# Designing a minibinder against a dATP/dGTP diphosphohydrolase domain

The target is a dATP/dGTP diphosphohydrolase N-terminal domain-containing protein from a marine sediment metagenome.

Target sequence: MDKVRTFSSGATRDTAQGKLDYVKALSPIVLRRYVQYLDGHRLQSDGLYRDFDNWKKGIPQETYRSSQGRHFIDDWLLFEGYTTEDNHGSVEVEDTICAQLFNLMGRLHEILKAQLKEEAKVDHETGAARTAPIPNGY

Starting binder: SDEREAELNEFFSGLEGNFDDGTREETIATAQYSLENYLEDDTGELDELSEEEIEELMEFARERAEEYLNQ

Predicted complex (target, then binder):
Amino acid sequence: MDKVRTFSSGATRDTAQGKLDYVKALSPIVLRRYVQYLDGHRLQSDGLYRDFDNWKKGIPQETYRSSQGRHFIDDWLLFEGYTTEDNHGSVEVEDTICAQLFNLMGRLHEILKAQLKEEAKVDHETGAARTAPIPNGY
Amino acid sequence: SDEREAELNEFFSGLEGNFDDGTREETIATAQYSLENYLEDDTGELDELSEEEIEELMEFARERAEEYLNQ
């Protein structure tokens, strides 16, 4: 016997198809730890703090790649039971993972920014704009 | 000009955290790249500057990076 019921609201589950579910996909404990890493690197030599979004001023992709490689080696050394140091002293595993994330996400940001600039140049001439698929790291 | 240098020094005062992971050459490249972005994205003047003016600004960025490296 057919017992299919239609809800008066008309809600359907197909409205979520094709939409990104950021809350399910991302780990808040990782995001929080990463931002704590950034916060710990805000103090400048003059005693002033840089803004959280200072990375948006830009670092060349080649520099991001080289820096990520150095942190990858530190991570590997720590995994093997060695110790290592950087400009901030002894390196801990969470910091080297966050440093790799910083460099990987920064490089991806530069790639996407270049794509968005090229699209905006075309869209400026035609009046169409494209929304970035990945939000800035506010 | 003195006003221009003050503006640029303020811009560079916020950059040293982006130098933290870099070698000497990477730090210089980051300072120059960041200034180029500022001139293109924030002030919009990059396309209006002569090659000579851009070269002077890139040298200014190099000098600021070297000050950081020597401290």

All structures and binding outcomes here are computed, not measured.

## Variant 1: E16Q, D21H

Mutating the binder with E16Q and D21H is predicted to impair binding, so the starting design remains the current lead. In helix 1, Gln16 keeps a hydrogen bond to target Ser45 but loses the glutamate's other contacts with Gln44 and Ser45. In the following loop, His21 loses the aspartate's hydrogen bond to target His71. Either loss could matter.

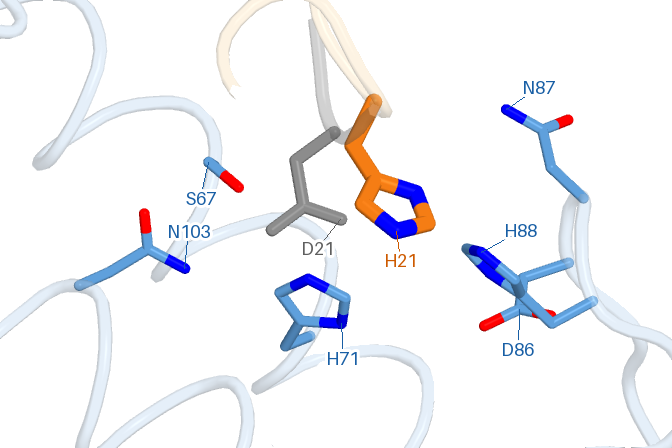
D21H near target Ser67, His71 and His88, with the old side chain gray, the new one orange and target residues blue. Throughout, dashed lines are the polar contacts of just the one model drawn; only those that persist from model to model count as bonds in the text.

## Variant 2: S13N, G14D

With S13N and G14D in helix 1, predicted affinity rises, and this variant becomes the current lead. The backbone hydrogen bond at position 13 moves from target Gln44 to Arg50. Asp14 retains the backbone bond to target Asn54 and adds a salt bridge with Arg50. Pairing opposite charges plausibly helps, although neither mutation is tested alone.

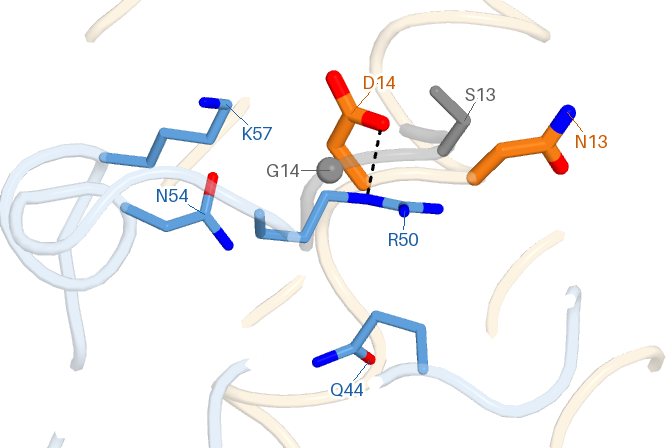
G14D and S13N beside target Gln44, Arg50, Asn54 and Lys57.

## Variant 3: G17A, Y33H

G17A with Y33H ranks far worse. In helix 2, His33 preserves the tyrosine's packing on target Gly58, Ile59 and Pro60 and its hydrogen bond to Glu110. In helix 1, Ala17 only grazes the target, but neighboring Glu16 stops packing against target Gln44 and Ser45. The added methyl group may disturb the helix's fit.

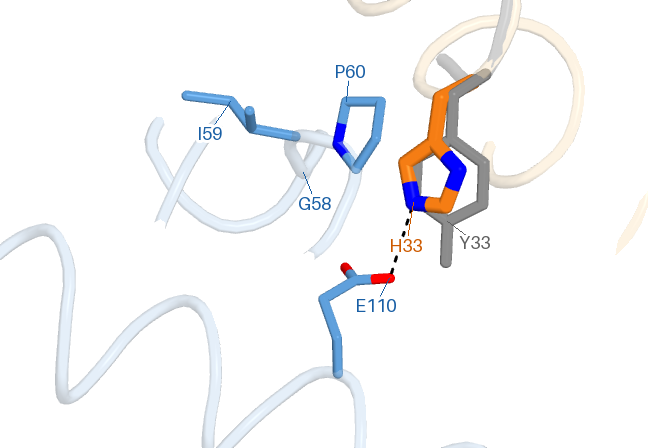
Y33H against target Gly58, Ile59, Pro60 and Glu110.

## Variant 4: E16F, D20V, D21S, E26Y

Together, E16F, D20V, D21S and E26Y are computed to be strongly unfavorable, and no reliable complex emerges. In the current lead, Asp21 hydrogen-bonds to target Ser67 and His71, while Glu26 in helix 2 forms a salt bridge with Arg70. Removing four carboxylates probably dismantles too much of this polar network.

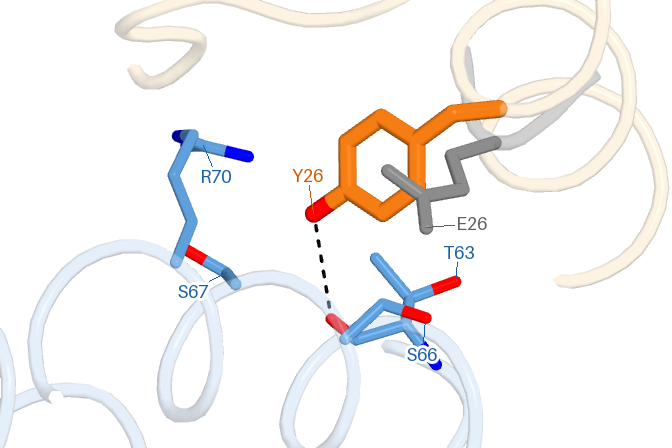
E26Y near target Thr63, Ser66, Ser67 and Arg70.

## Variant 5: E10D, E16D, N18D, R62E

Predicted affinity falls sharply with E10D, E16D, N18D and R62E. Binder positions 10 and 62 make no lasting target contact. Asp16 trades its hold on target Gln44 and Ser45 for a salt bridge with Arg50. Asp18, in helix 1, bonds to the target's Ser45 backbone instead of Asn54's. Unlike asparagine, a charged aspartate cannot donate a side-chain hydrogen bond, which may explain the shift.

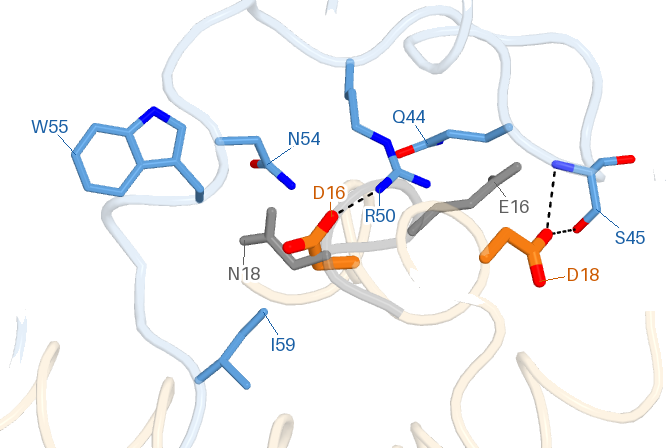
N18D and E16D near target Ser45, Arg50 and Asn54, with the old binder laid onto the new pose.

## Variant 6: F11H, D20N, D21Q, E40P

The combination F11H, D20N, D21Q and E40P ranks far worse, leaving the binding mode uncertain. It replaces the helix 1 phenylalanine lying against target Lys57, neutralizes both loop aspartates and removes Glu40's salt bridge partnership with target Lys117. Proline may also distort helix 2.

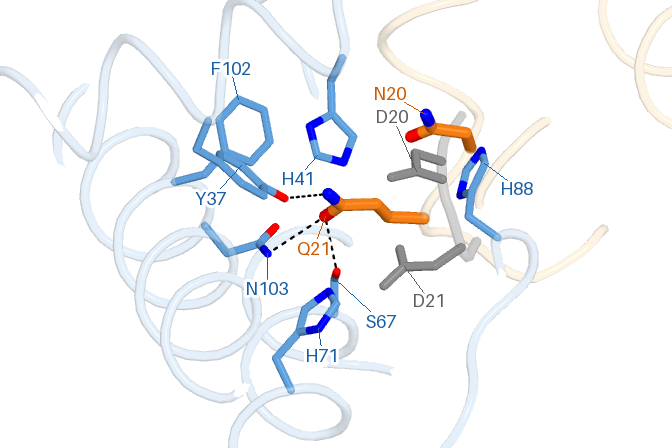
D21Q and D20N near target His41, Ser67, His71 and His88.

## Variant 7: N13G, L15M, E16L, D41R

N13G, L15M, E16L and D41R are predicted to impair binding severely, and the model finds no convincing placement. In the current lead, Asp41 of helix 2 pairs with target Lys113 and Lys117, which arginine would be expected to repel. The three helix 1 mutations may contribute as well.

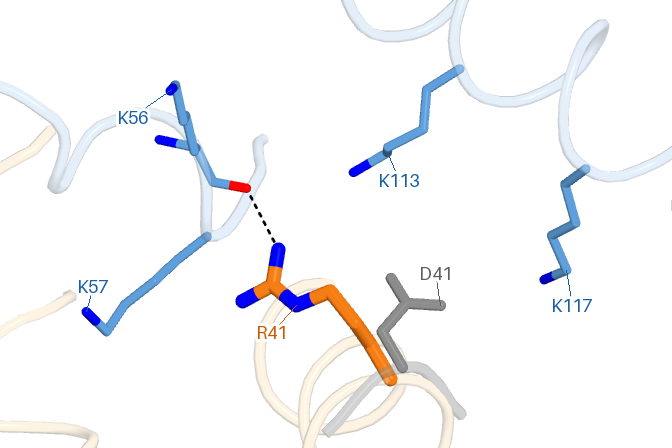
D41R near target Lys56, Lys57, Lys113 and Lys117.

## Variant 8: G22M, Y33H

G22M with Y33H is computed to be favorable and becomes the current lead. In the loop, Gly22 only brushed target Arg70, whereas Met22 lays a flexible hydrophobic side chain against Ile59 and Thr63. His33 keeps most of the tyrosine's contacts, and binder Asp20 engages target His88, although Glu16 loses its bonds to Ser45.

The new packing is the likeliest benefit. Since histidine is tolerated here, G17A becomes the stronger suspect in variant 3.

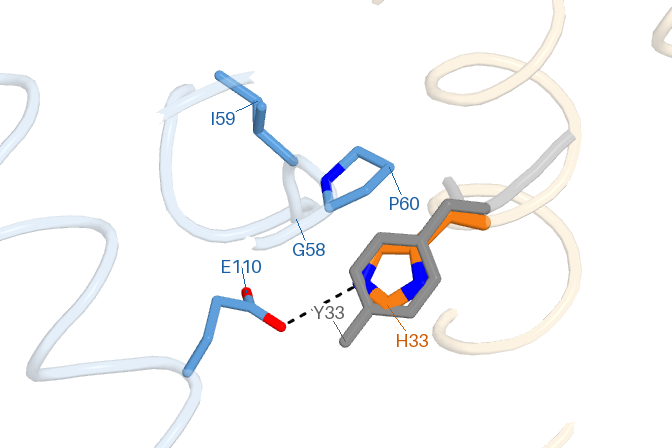
Y33H beside target Gly58, Ile59, Pro60 and Glu110.

## Variant 9: E10A, L15A, H33Y, R62E

E10A, L15A, H33Y and R62E rank better, and all four pass into the current lead. Restored Tyr33 packs against target Glu110 as well as hydrogen-bonding to it. Ala15 in helix 1 still touches target Lys57, so leucine's bulk appears dispensable. Positions 10 and 62, in helices 1 and 3, remain without stable contacts. The larger ring may help, but its effect is not isolated.

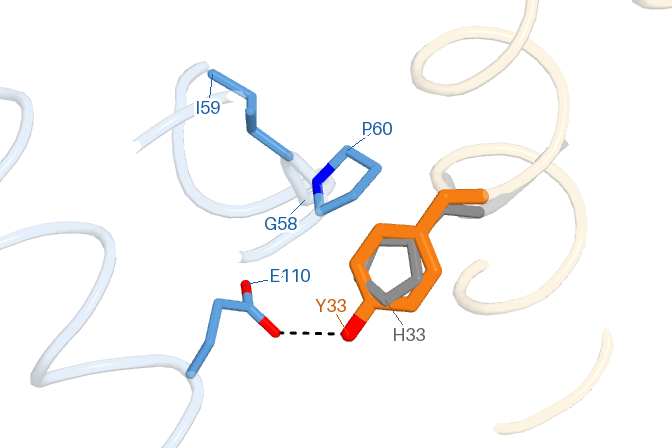
H33Y against target Gly58, Ile59, Pro60 and Glu110.

## Variant 10: D14E, G17Y

Predicted affinity drops steeply with D14E and G17Y. Glu14 gains a salt bridge with target Lys57, and Tyr17 packs on Gln44 and Arg50, which glycine hardly reached. These gains do not explain the result, although it fits the idea that position 17 is best left without a side chain.

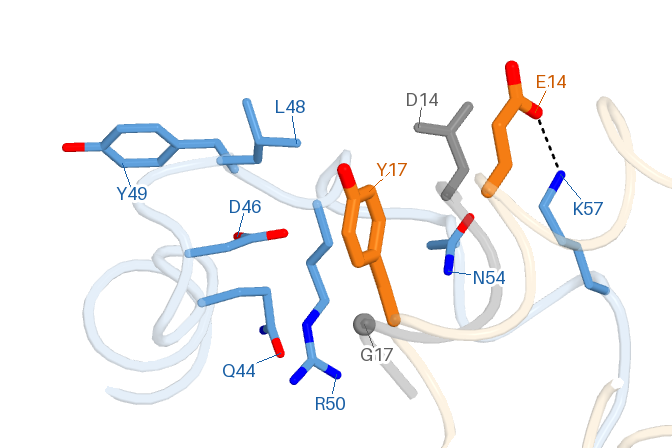
G17Y and D14E near target Gln44, Arg50, Asn54 and Lys57.

## Variant 11: N18A, D20S, E26V, Q71L

N18A, D20S, E26V and Q71L rank far worse and yield no dependable pose. The current lead links Asn18 to target Asn54, Asp20 to Asn87 and His88, and Glu26 to Arg70. Replacing these polar anchors probably matters more than changing the binder's terminal Gln71, which scarcely meets the target.

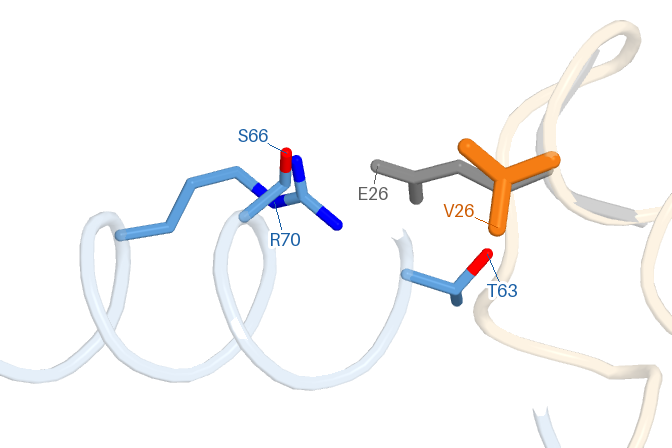
E26V near target Thr63, Ser66 and Arg70, with the variant laid onto the earlier design's pose.

## Variant 12: F11Y, E26H

The pair F11Y and E26H is computed to be highly unfavorable, with no trustworthy docking. Tyrosine adds a hydroxyl to the ring that rested on target Lys57, and histidine lacks the negative charge that paired with target Arg70. Either could be responsible.

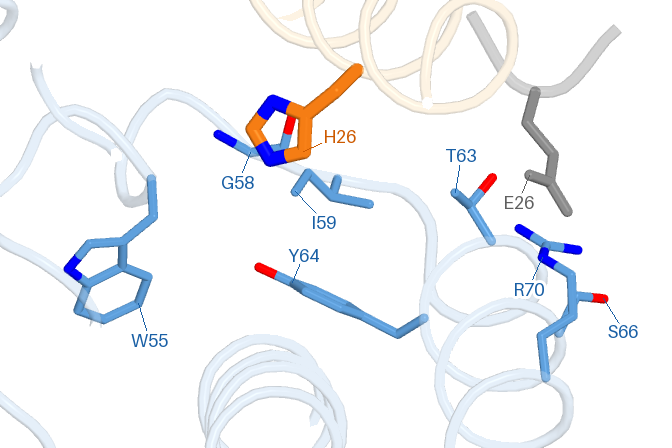
E26H near target Thr63, Ser66 and Arg70, with the variant laid onto the earlier design's pose.

## Variant 13: A15E, N18F

A15E and N18F are predicted to impair binding greatly. Glu15 still packs on target Lys57. Phe18 spreads across target Arg50, Asn54, Trp55 and Ile59 but cannot make the asparagine's hydrogen bond, and binder Asp20 and Ser34 each lose a bond too. Broader packing seems a poor substitute for well-placed polar contacts.

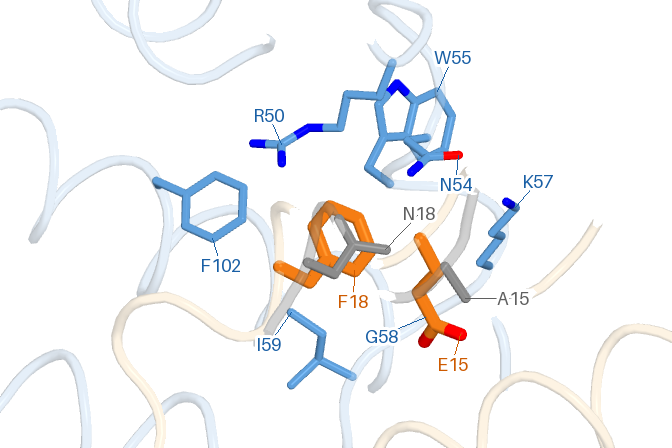
N18F and A15E near target Arg50, Asn54, Trp55, Lys57 and Ile59.

## Variant 14: E16Q, Q71R

With E16Q and Q71R, predicted affinity is essentially unchanged, and neither is retained. Both binder positions only skim the target before and after mutation. This points toward D21H as the liability in variant 1, though Glu16 was more engaged in that background.

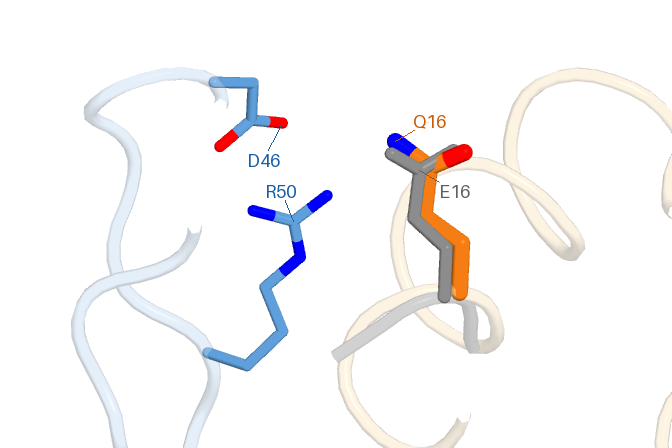
E16Q near target Asp46 and Arg50.

## Variant 15: N18H, D21H

N18H with D21H ranks far worse. His18 hydrogen-bonds to the backbone of target Gly58 instead of Asn54, and His21 again loses the bond to target His71. Binder Asp20 also releases Asn87 and its hydrogen bond to His88, suggesting that the larger rings unsettle the surrounding network.

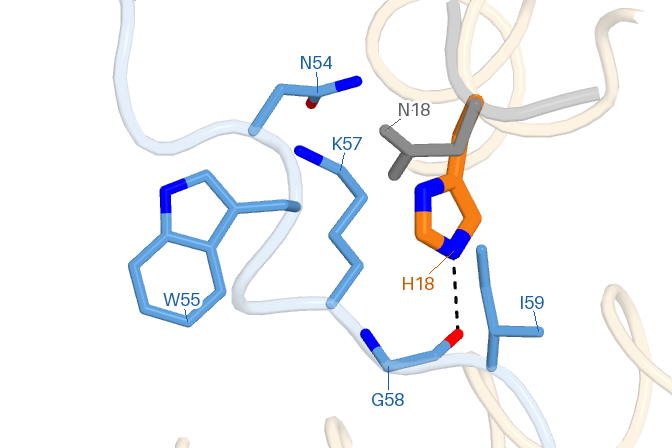
N18H among target Asn54, Trp55, Lys57, Gly58 and Ile59.

## Variant 16: N18F, T23I

For N18F with T23I, predicted affinity falls heavily and the complex is poorly defined. Thr23 in the binder loop had only fleeting contact with target Arg70. Losing Asn18's hydrogen bond to target Asn54 is the more plausible cause, as in variant 13.

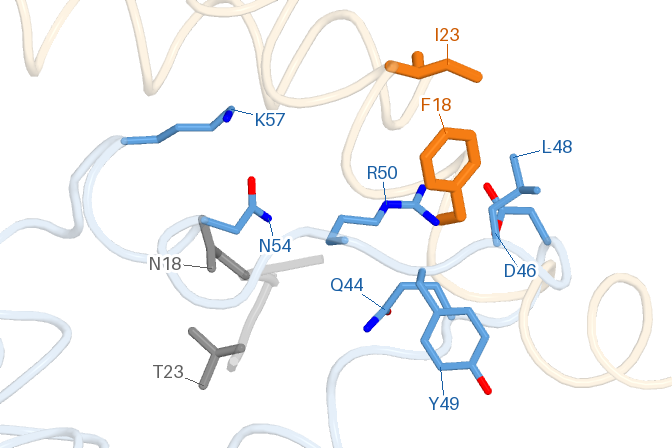
N18F and T23I with target Arg50, Asn54 and Lys57, the variant laid onto the earlier design's pose.

## Variant 17: F11L, N18T, S34A, N37S

F11L, N18T, S34A and N37S are computed to be very unfavorable, and no clear binding geometry results. In the current lead, Ser34 and Asn37 of helix 2 hydrogen-bond to the target backbone at Gly58 and Lys57. Phe11 and Asn18 meet the same stretch from helix 1, so the mutations probably loosen both helices' grip.

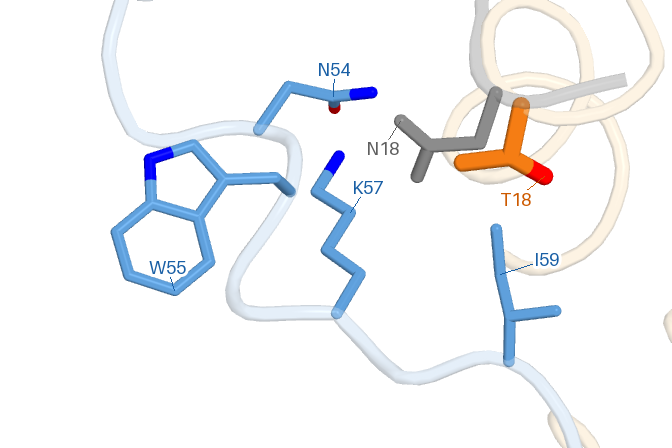
N18T near target Asn54, Trp55, Lys57 and Ile59.

## Variant 18: F11I, E16I, G17L, E26V

F11I, E16I, G17L and E26V rank far worse, without a credible pose. These aliphatic side chains replace the ring on target Lys57, fill the space at position 17 and remove the charge facing target Arg70. Their separate effects cannot be distinguished.

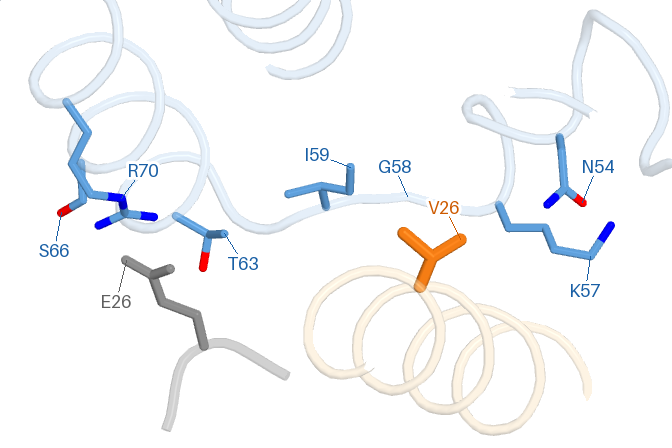
E26V near target Thr63, Ser66 and Arg70, with the variant laid onto the earlier design's pose.

## Variant 19: N18M, Y33F

N18M with Y33F is predicted to impair binding. Met18 packs on target Asn54, Trp55, Lys57 and Ile59 but forfeits the hydrogen bond to Asn54. Phe33 keeps its packing but lacks the hydroxyl that bonded to target Glu110. Both losses may contribute.

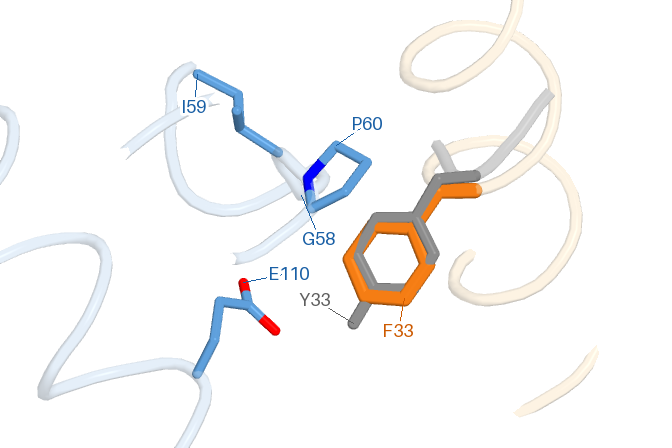
Y33F against target Gly58, Ile59, Pro60 and Glu110.

## What the target favors

Variant 9 is the best design overall, ranking far better than the start with a confidently predicted interface. It carries E10A, S13N, G14D, L15A, G22M and R62E, with Tyr33 restored.

Final binder: SDEREAELNAFFNDAEGNFDDMTREETIATAQYSLENYLEDDTGELDELSEEEIEELMEFAEERAEEYLNQ

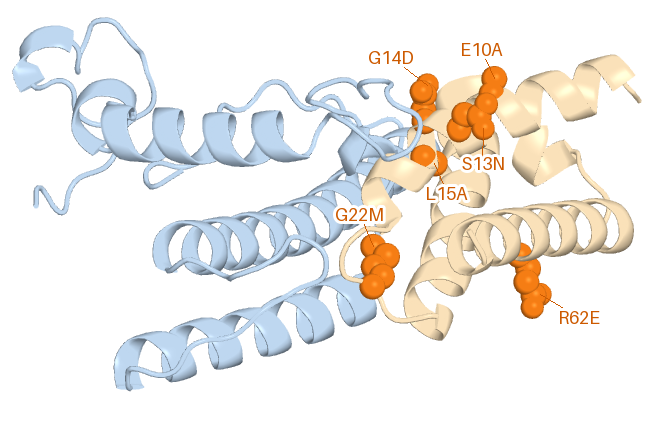
The final complex, with the target pale blue, the binder pale orange and side chains that differ from the start as orange spheres.

Because mutations always come in groups, individual preferences are inferences. Around target residues 54 to 60, the predictions favor binder Asn18, Ser34 and Asn37 for hydrogen bonds to the backbone, Phe11 against Lys57, and hydrophobic Met22 against Ile59 and Thr63. Position 33 suits a ring that can hydrogen-bond to target Glu110, either tyrosine or histidine. Asn13 and Asp14 are favored as a pair, though Asp14's salt bridge with target Arg50 does not persist in the final model.

Elsewhere, the predictions favor acidic binder residues: Asp20 at target Asn87 and His88, Asp21 at His71, Glu26 at Arg70, and Glu40 and Asp41 beside the Lys113 and Lys117 patch. They argue against removing these charges, adding a side chain at Gly17, or exchanging Asn18's hydrogen bond for greater bulk.